# Substitutions at the interface of a nanobody designed against HesB

The target is the Fe-S cluster assembly protein HesB from Propionibacteriales.

Target sequence: MLALTENVTEIVKHLTDEVPAVAGIRIATEPDGQSLSVSPADQAAPTDQVIEQDGATVYVDESATALLDDKVLDGGVDAEGNIEFALGQQA

Starting nanobody, numbered sequentially along the chain: EVQLVESGGGVVQPGGSLRLSCVASRITSPPLAMAWYRQTPGNQRDWLATIFKTGKTYYADSVKGRFTVSRDNAKNTVYLQMNSLRPEDTALYYCRDVLGNYWGQGTLVTVSS

In silico complex, binder last:
Amino acid sequence: MLALTENVTEIVKHLTDEVPAVAGIRIATEPDGQSLSVSPADQAAPTDQVIEQDGATVYVDESATALLDDKVLDGGVDAEGNIEFALGQQA
Amino acid sequence: EVQLVESGGGVVQPGGSLRLSCVASRITSPPLAMAWYRQTPGNQRDWLATIFKTGKTYYADSVKGRFTVSRDNAKNTVYLQMNSLRPEDTALYYCRDVLGNYWGQGTLVTVSS
């Protein structure tokens, strides 16, 4: 099961507090099958894995569940100083 | 509404050091991520460094090894230690609450011989 750092759970809670229509984030594979997309979500799709941690909700699309099972989602920073998500390996 | 106040700017000779401070007030909890930027006239703000509440840090390549960001969550203060300063470091320096997108008013650093 995908693990979430405190950075991620705080980012998701901030989003859901600021945008009432959003219940969490959803992670899926891009059409190329080699990269991930992250988007706001208001509900789980029928086949999503649902992860709830520290008041944050993350939906993992069926296409990404196996890929992410041994991963950690963490917070990172891009070249412009904005927050981005980053993947790592579970220990 | 979060309020950020930078201080510690001034005039320093090349090769010198300065330590900037950014105090956050009107907050309910320590901000997740605090960052430093700088701006010269006619240019966009350049990102320099970010520090997360956990202490994890990130730096732009232009300042790695010379600048160090740190924070004291009990005081809601973020610091930027600037060493080996160069004339091209002359700029207005801003702190930012990244997630909330709040900015301070800036503190001026002038590096001149």

Nothing here is measured in the laboratory: every structure and every effect comes from a computational prediction.

## The CDR2 and CDR3 side chains

Step 1 introduces Y58F+L99D, and the binder is likely looser than the starting design. Originally, Tyr58 in CDR2 hydrogen-bonds to the backbone of target Gly75 and rests on target Val77, while Leu99 in CDR3 lies against target His14 and Ile83. The variant has no reliable pose. Losing the hydroxyl and placing a charge beside a nonpolar side chain could each contribute, and the starting sequence remains the working design.

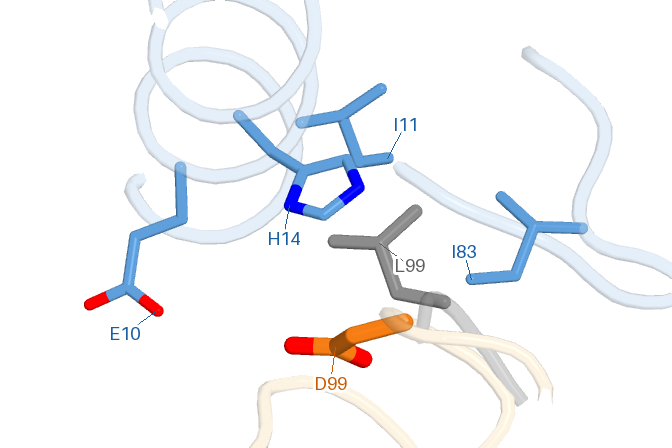
L99D overlaid on the earlier pose near target Ile11, His14 and Ile83, with the old side chain gray, the new one orange and target residues blue. Only one of the repeated predictions is pictured each time, with dashes for its possible hydrogen bonds; the text counts only contacts that most of the models share.

In step 2, the R96Q variant's predicted affinity decreases sharply. Arg96 in CDR3 hydrogen-bonds to target Asn82, and with glutamine there the binder cannot be placed confidently. Glutamine can also donate hydrogen bonds, so the reach or charge of arginine may be what matters.

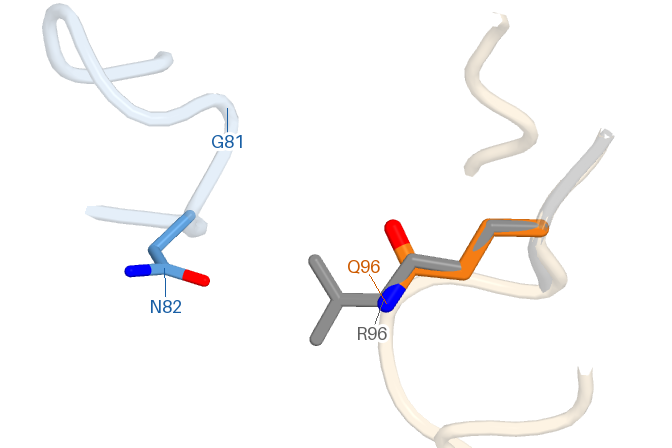
R96Q overlaid on the earlier pose, with target Gly81 and Asn82.

Step 3, F52A, is predicted to reduce binding greatly. Phe52 in CDR2 spans target Asn7, on a helix, and target Val77, on a strand. No dependable complex emerges for alanine, whose methyl group presumably leaves the space between them unfilled.

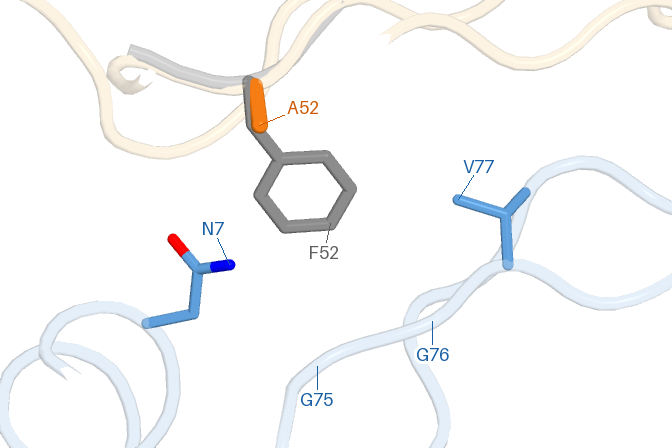
F52A overlaid on the earlier pose, with target Asn7, Gly76 and Val77.

For F52L+T54V in step 4, worse binding is likely. Leucine replaces the ring that meets target Asn7 and Val77, and valine removes the hydroxyl of CDR2 Thr54, which only grazes target Glu6 and Asn7. Leucine may be a poor match for a space suited to a flat ring, but the new pose is uncertain and neither substitution is isolated.

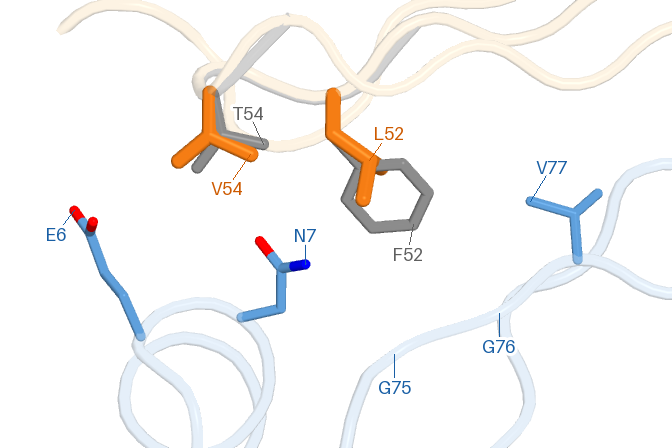
F52L+T54V overlaid on the earlier pose, with target Glu6, Asn7 and Val77.

Step 5 combines F52Y+L99T, and modelled target engagement is much reduced. Tyrosine adds a hydroxyl to the ring beside target Asn7 and Val77, while threonine offers less nonpolar surface than leucine to target His14 and Ile83. Either could be responsible, and there is no trustworthy pose to distinguish them.

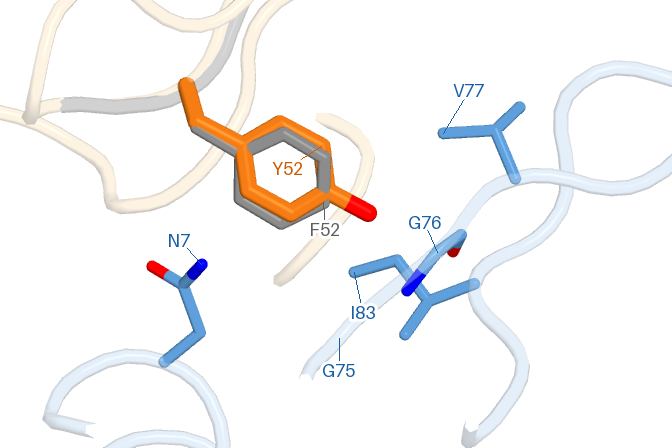
F52Y overlaid on the earlier pose, with target Asn7, Val77 and Ile83.

In step 6, L99Y likely disfavors complex formation by a wide margin. The new contacts cannot be assigned with confidence. The site that binder Leu99 occupies against target His14 and Ile83 may not accommodate a long, rigid ring with a polar tip.

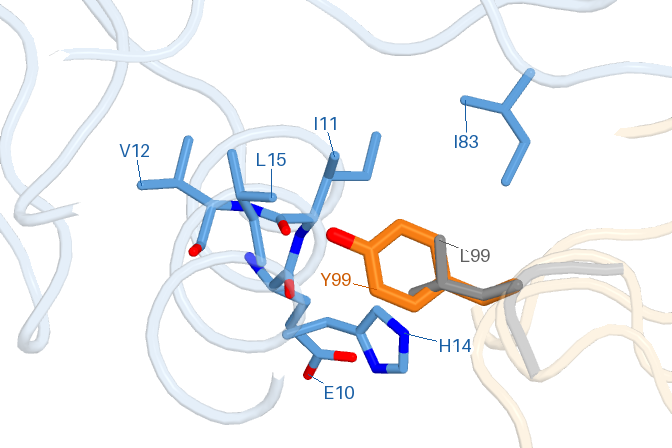
L99Y overlaid on the earlier pose, with target Ile11, His14, Leu15 and Ile83.

## The end of CDR1

With A33L in step 7, the binder is likely far looser than the working design. Binder Ala33 makes only marginal contact with target Ile83, yet enlarging it yields no well-defined complex. A light contact need not mean spare room, and leucine may crowd the target or neighboring binder side chains.

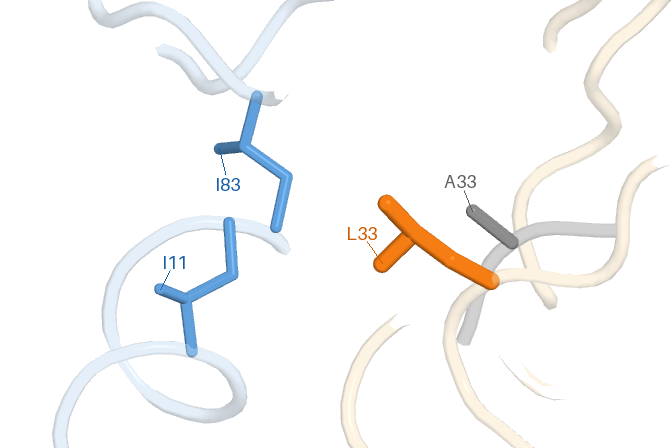
A33L, with target Ile11 and Ile83.

In step 8, the L32V variant's predicted affinity increases. Binder Leu32 lies along the target helix at Asn7, Glu10 and Ile11, whereas valine meets target Glu10 and His14. CDR2 also gains contacts: Phe52 reaches target Ile11, and Thr54 hydrogen-bonds to target Asn7. The shorter side chain plausibly lets the helix settle closer to CDR2. L32V is carried into the working design.

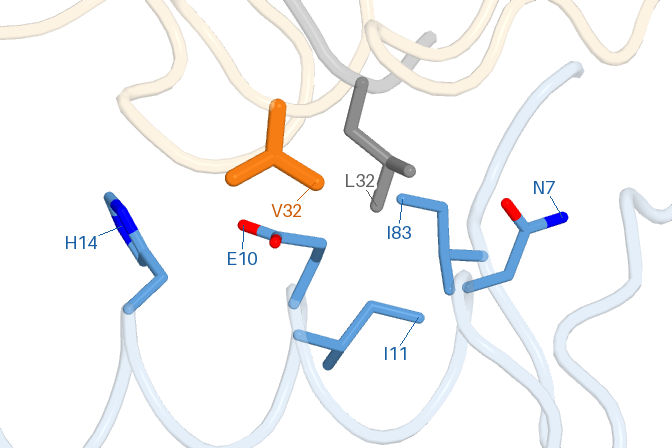
L32V, with target Asn7, Glu10, Ile11 and His14.

## The surface between the target's helix and strands

Step 9, F52D, is predicted to reduce binding severely. Binder Phe52 now touches target Asn7, Ile11, Val77 and Ile83, a largely nonpolar group. Aspartate gives no credible pose, probably because a carboxylate buried here would lose its water without finding a countercharge.

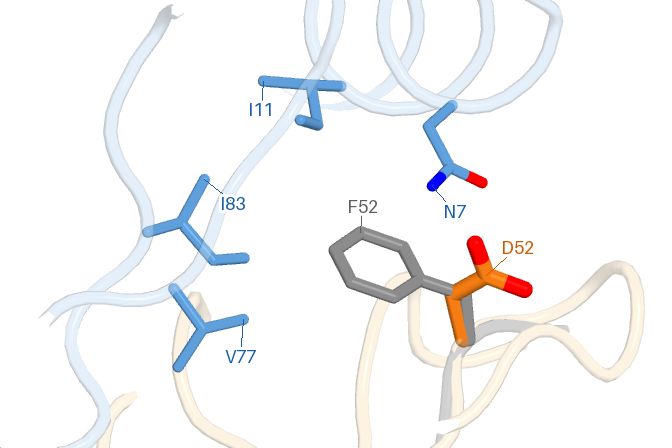
F52D overlaid on the earlier pose, with target Asn7, Ile11, Val77 and Ile83.

For K56R+L99K in step 10, much worse binding is likely. In the working design, CDR2 Lys56 only brushes target Asn7, whereas arginine forms a salt bridge with target Asp74. Lysine at binder position 99 keeps leucine's contacts with target His14 and Ile83 but loses target Ile11. The cost of a charge on this nonpolar patch may outweigh the salt bridge, although the two effects are not separated.

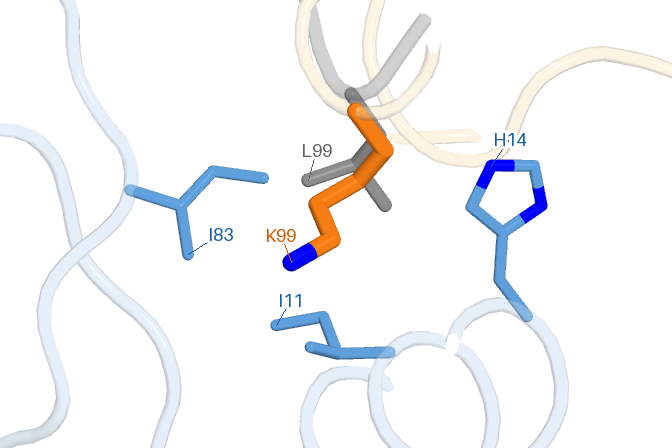
L99K, with target Ile11, His14 and Ile83.

Step 11 introduces L99F, and modelled engagement is reduced relative to the working design. Phenylalanine meets target Ile11, His14 and Ile83 just as leucine does, so the contacts do not explain the loss. Together with L99Y, the result suggests that a branched aliphatic shape fits better than a ring.

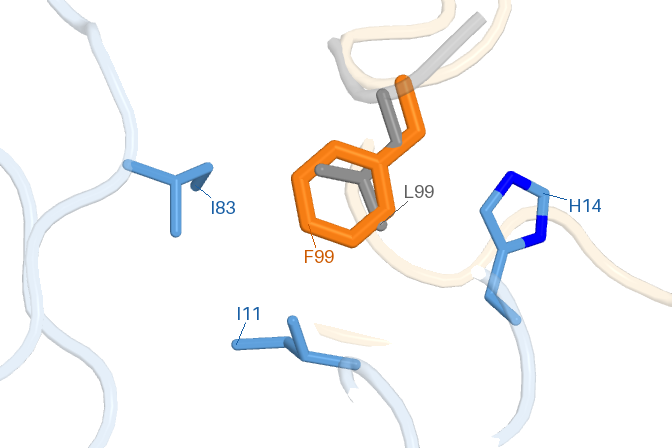
L99F, with target Ile11, His14 and Ile83.

In step 12, V98M likely leaves complex formation about unchanged. Both side chains at this CDR3 position rest on target Ile83. Binder Phe52 trades target Ile11 for target Gly76, and framework Tyr37 loses its hydrogen bond to the backbone of target Glu80. The flexible methionine appears to be tolerated without net benefit, and valine stays.

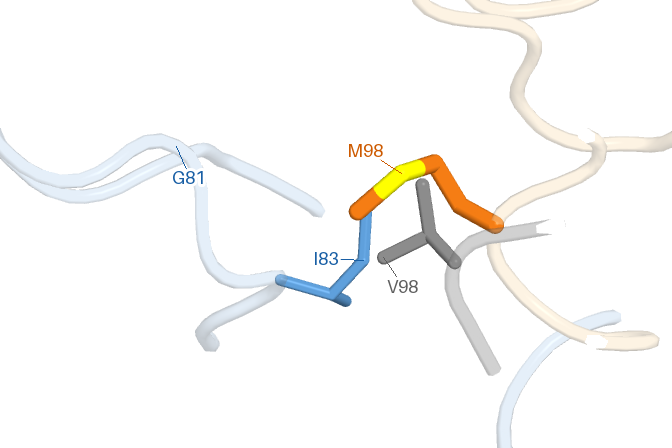
V98M, with target Gly81 and Ile83.

With F52I in step 13, the binder is likely looser. Isoleucine only skims target Asn7 and Ile83 and gives up the ring's contacts with target Ile11 and Val77. Binder Val98 also loses its packing against target Ile83. Hydrophobicity alone seems insufficient without the breadth of the phenyl ring.

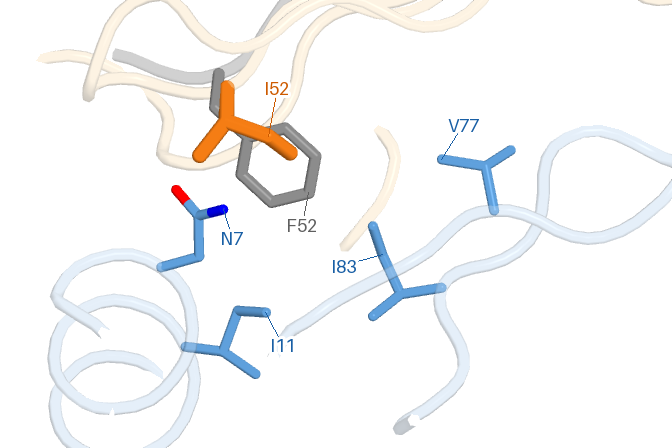
F52I, with target Asn7, Ile11, Val77 and Ile83.

In step 14, the F52P variant's computed affinity falls steeply, and its placement on the target is unresolved. Proline is unlikely to span target Ile11 and Val77 as phenylalanine does, and its constrained backbone may also distort CDR2. The working design still carries only L32V.

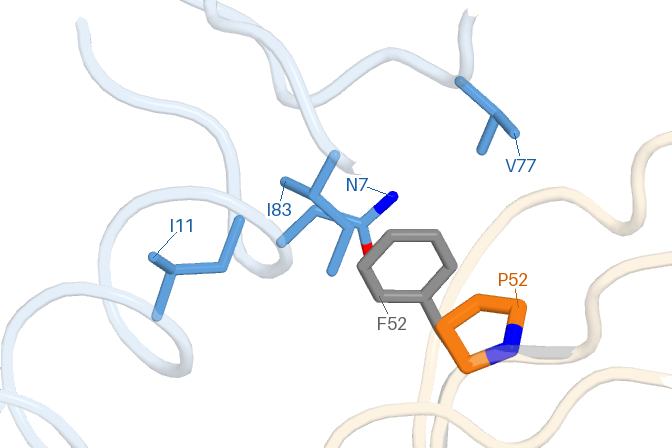
F52P overlaid on the earlier pose, with target Asn7, Ile11, Val77 and Ile83.

## The C-terminal end of the target helix

Step 15, S29H+G100L, is predicted to enhance binding. CDR1 Ser29 has no consistent target contact, while histidine lightly touches target His14, Asp17 and Glu18. CDR3 Gly100 scarcely reaches target His14, while leucine packs against both that residue and target Glu18.

Elsewhere, binder Thr28 gains a hydrogen bond to target Glu18, binder Leu99 reaches target Leu15, and binder Phe52 exchanges target Ile83 for target Gly76. Wider coverage of the helix is a reasonable explanation, though neither substitution can be credited alone. Both join the working design.

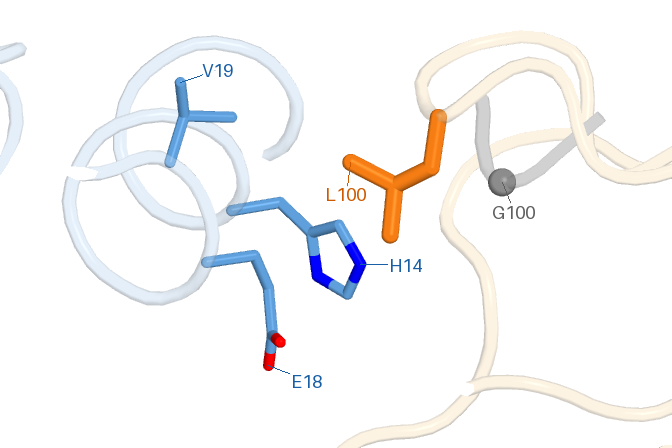
G100L, with target His14, Glu18 and Val19.

For P30D in step 16, binding is likely unchanged. Proline and aspartate at this CDR1 position both make only glancing contact with target His14. The site is probably exposed enough for a charge to remain hydrated, and the substitution is not retained.

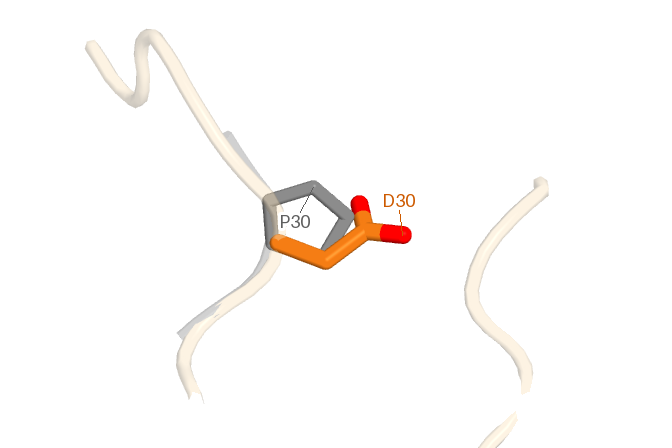
P30D, with no target residue close enough to be drawn.

## The rim of the interface around CDR2

Step 17 combines Y58H+V98I, and predicted target engagement is reduced. Histidine at binder position 58 keeps the contact with target Val77 but loses tyrosine's packing on target Gly76 and its hydrogen bond to the backbone of target Gly75. Binder Lys56 bonds to that backbone instead, and binder Ile98 adds target Asn82 to the existing contact with target Ile83. The shorter reach of histidine may explain the loss, but the pair does not establish this, and neither substitution is kept.

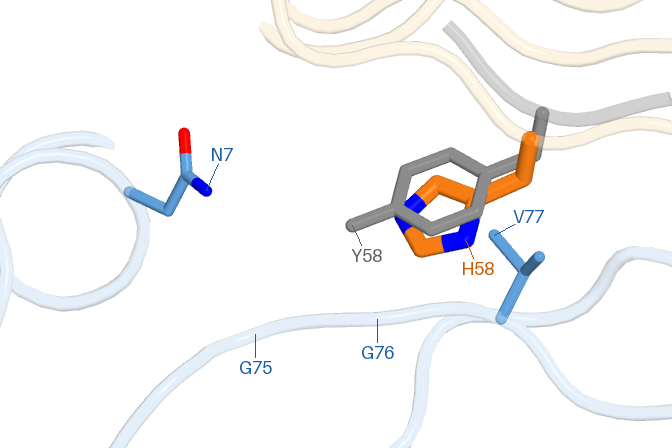
Y58H, with target Gly75, Gly76 and Val77.

In step 18, T54I likely favors complex formation. Isoleucine keeps threonine's packing against target Glu6 and Asn7 while giving up the hydrogen bond to the latter. Binder Phe52 regains target Ile83, and binder Leu100 loses target His14. An exposed hydrogen bond competes with water, so a larger nonpolar surface against the helix may be worth more here. T54I enters the working design.

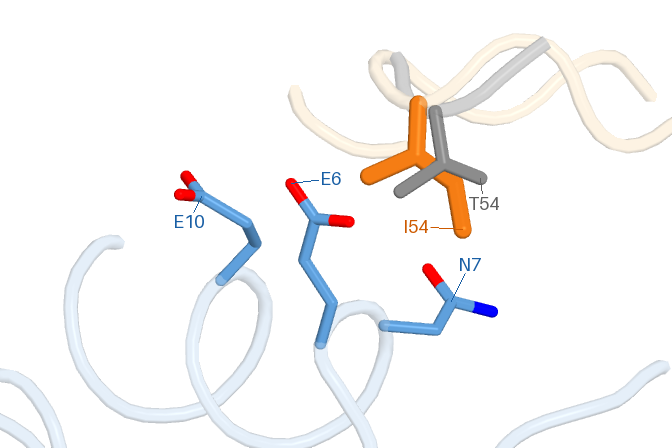
T54I, with target Glu6, Asn7 and Glu10.

With K53L in step 19, predicted binding is on par with the working design. Binder Lys53 forms a salt bridge with target Glu10, whereas leucine only grazes target Glu10 and His14. Meanwhile, the backbone of binder Pro30 gains a hydrogen bond to target His14, and binder Ala33 settles against target Ile83. These gains may offset the lost salt bridge, or the bridge may contribute little. Lysine is retained.

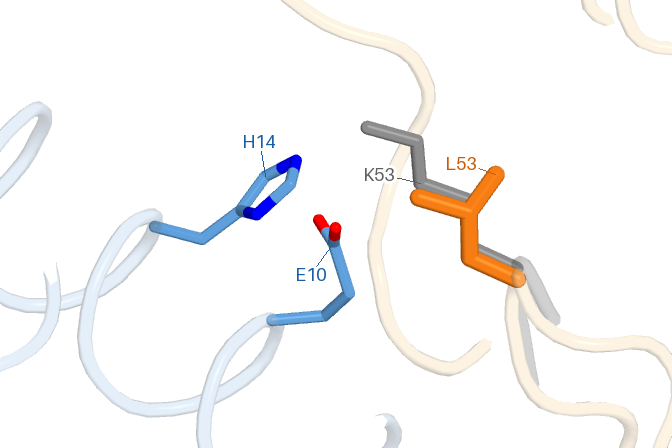
K53L, with target Glu10 and His14.

## The interface as a whole

The best design overall is S29H+L32V+T54I+G100L, which is predicted to bind far better than the starting nanobody and has a confidently modelled interface.

Final sequence: EVQLVESGGGVVQPGGSLRLSCVASRITHPPVAMAWYRQTPGNQRDWLATIFKIGKTYYADSVKGRFTVSRDNAKNTVYLQMNSLRPEDTALYYCRDVLLNYWGQGTLVTVSS

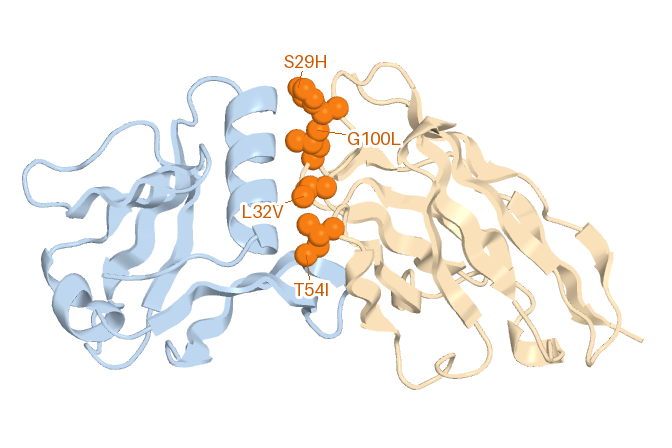
The whole final complex, with the target pale blue, the binder pale orange and the side chains that differ from the start as orange spheres.

The predictions favor a binder that covers target Ile11, Val77 and Ile83 with closely fitting nonpolar side chains. Binder Phe52 and Leu99 are central, since every variant that replaces either fares worse. Position 52 appears to need a plain phenyl ring and position 99 a branched aliphatic chain, supported by binder Val98 and by Trp47 and Thr50 on the target's strands.

Around this core, the predictions favor keeping binder Arg96 against target Asn82 and, less certainly, binder Tyr58 against the backbone of target Gly75. Along the helix, they favor a compact valine at binder position 32, isoleucine at 54, and His29 together with Leu100. Binder positions 30, 53 and 98 each tolerate the single substitution tested there, without gain.

The changes to avoid, on these predictions, are small, aliphatic, charged or proline residues at binder position 52, aromatic and probably polar or charged residues at 99, and added bulk at 33. Overall, the modelled interface appears to depend more on the shape of its nonpolar core than on the salt bridges at its rim.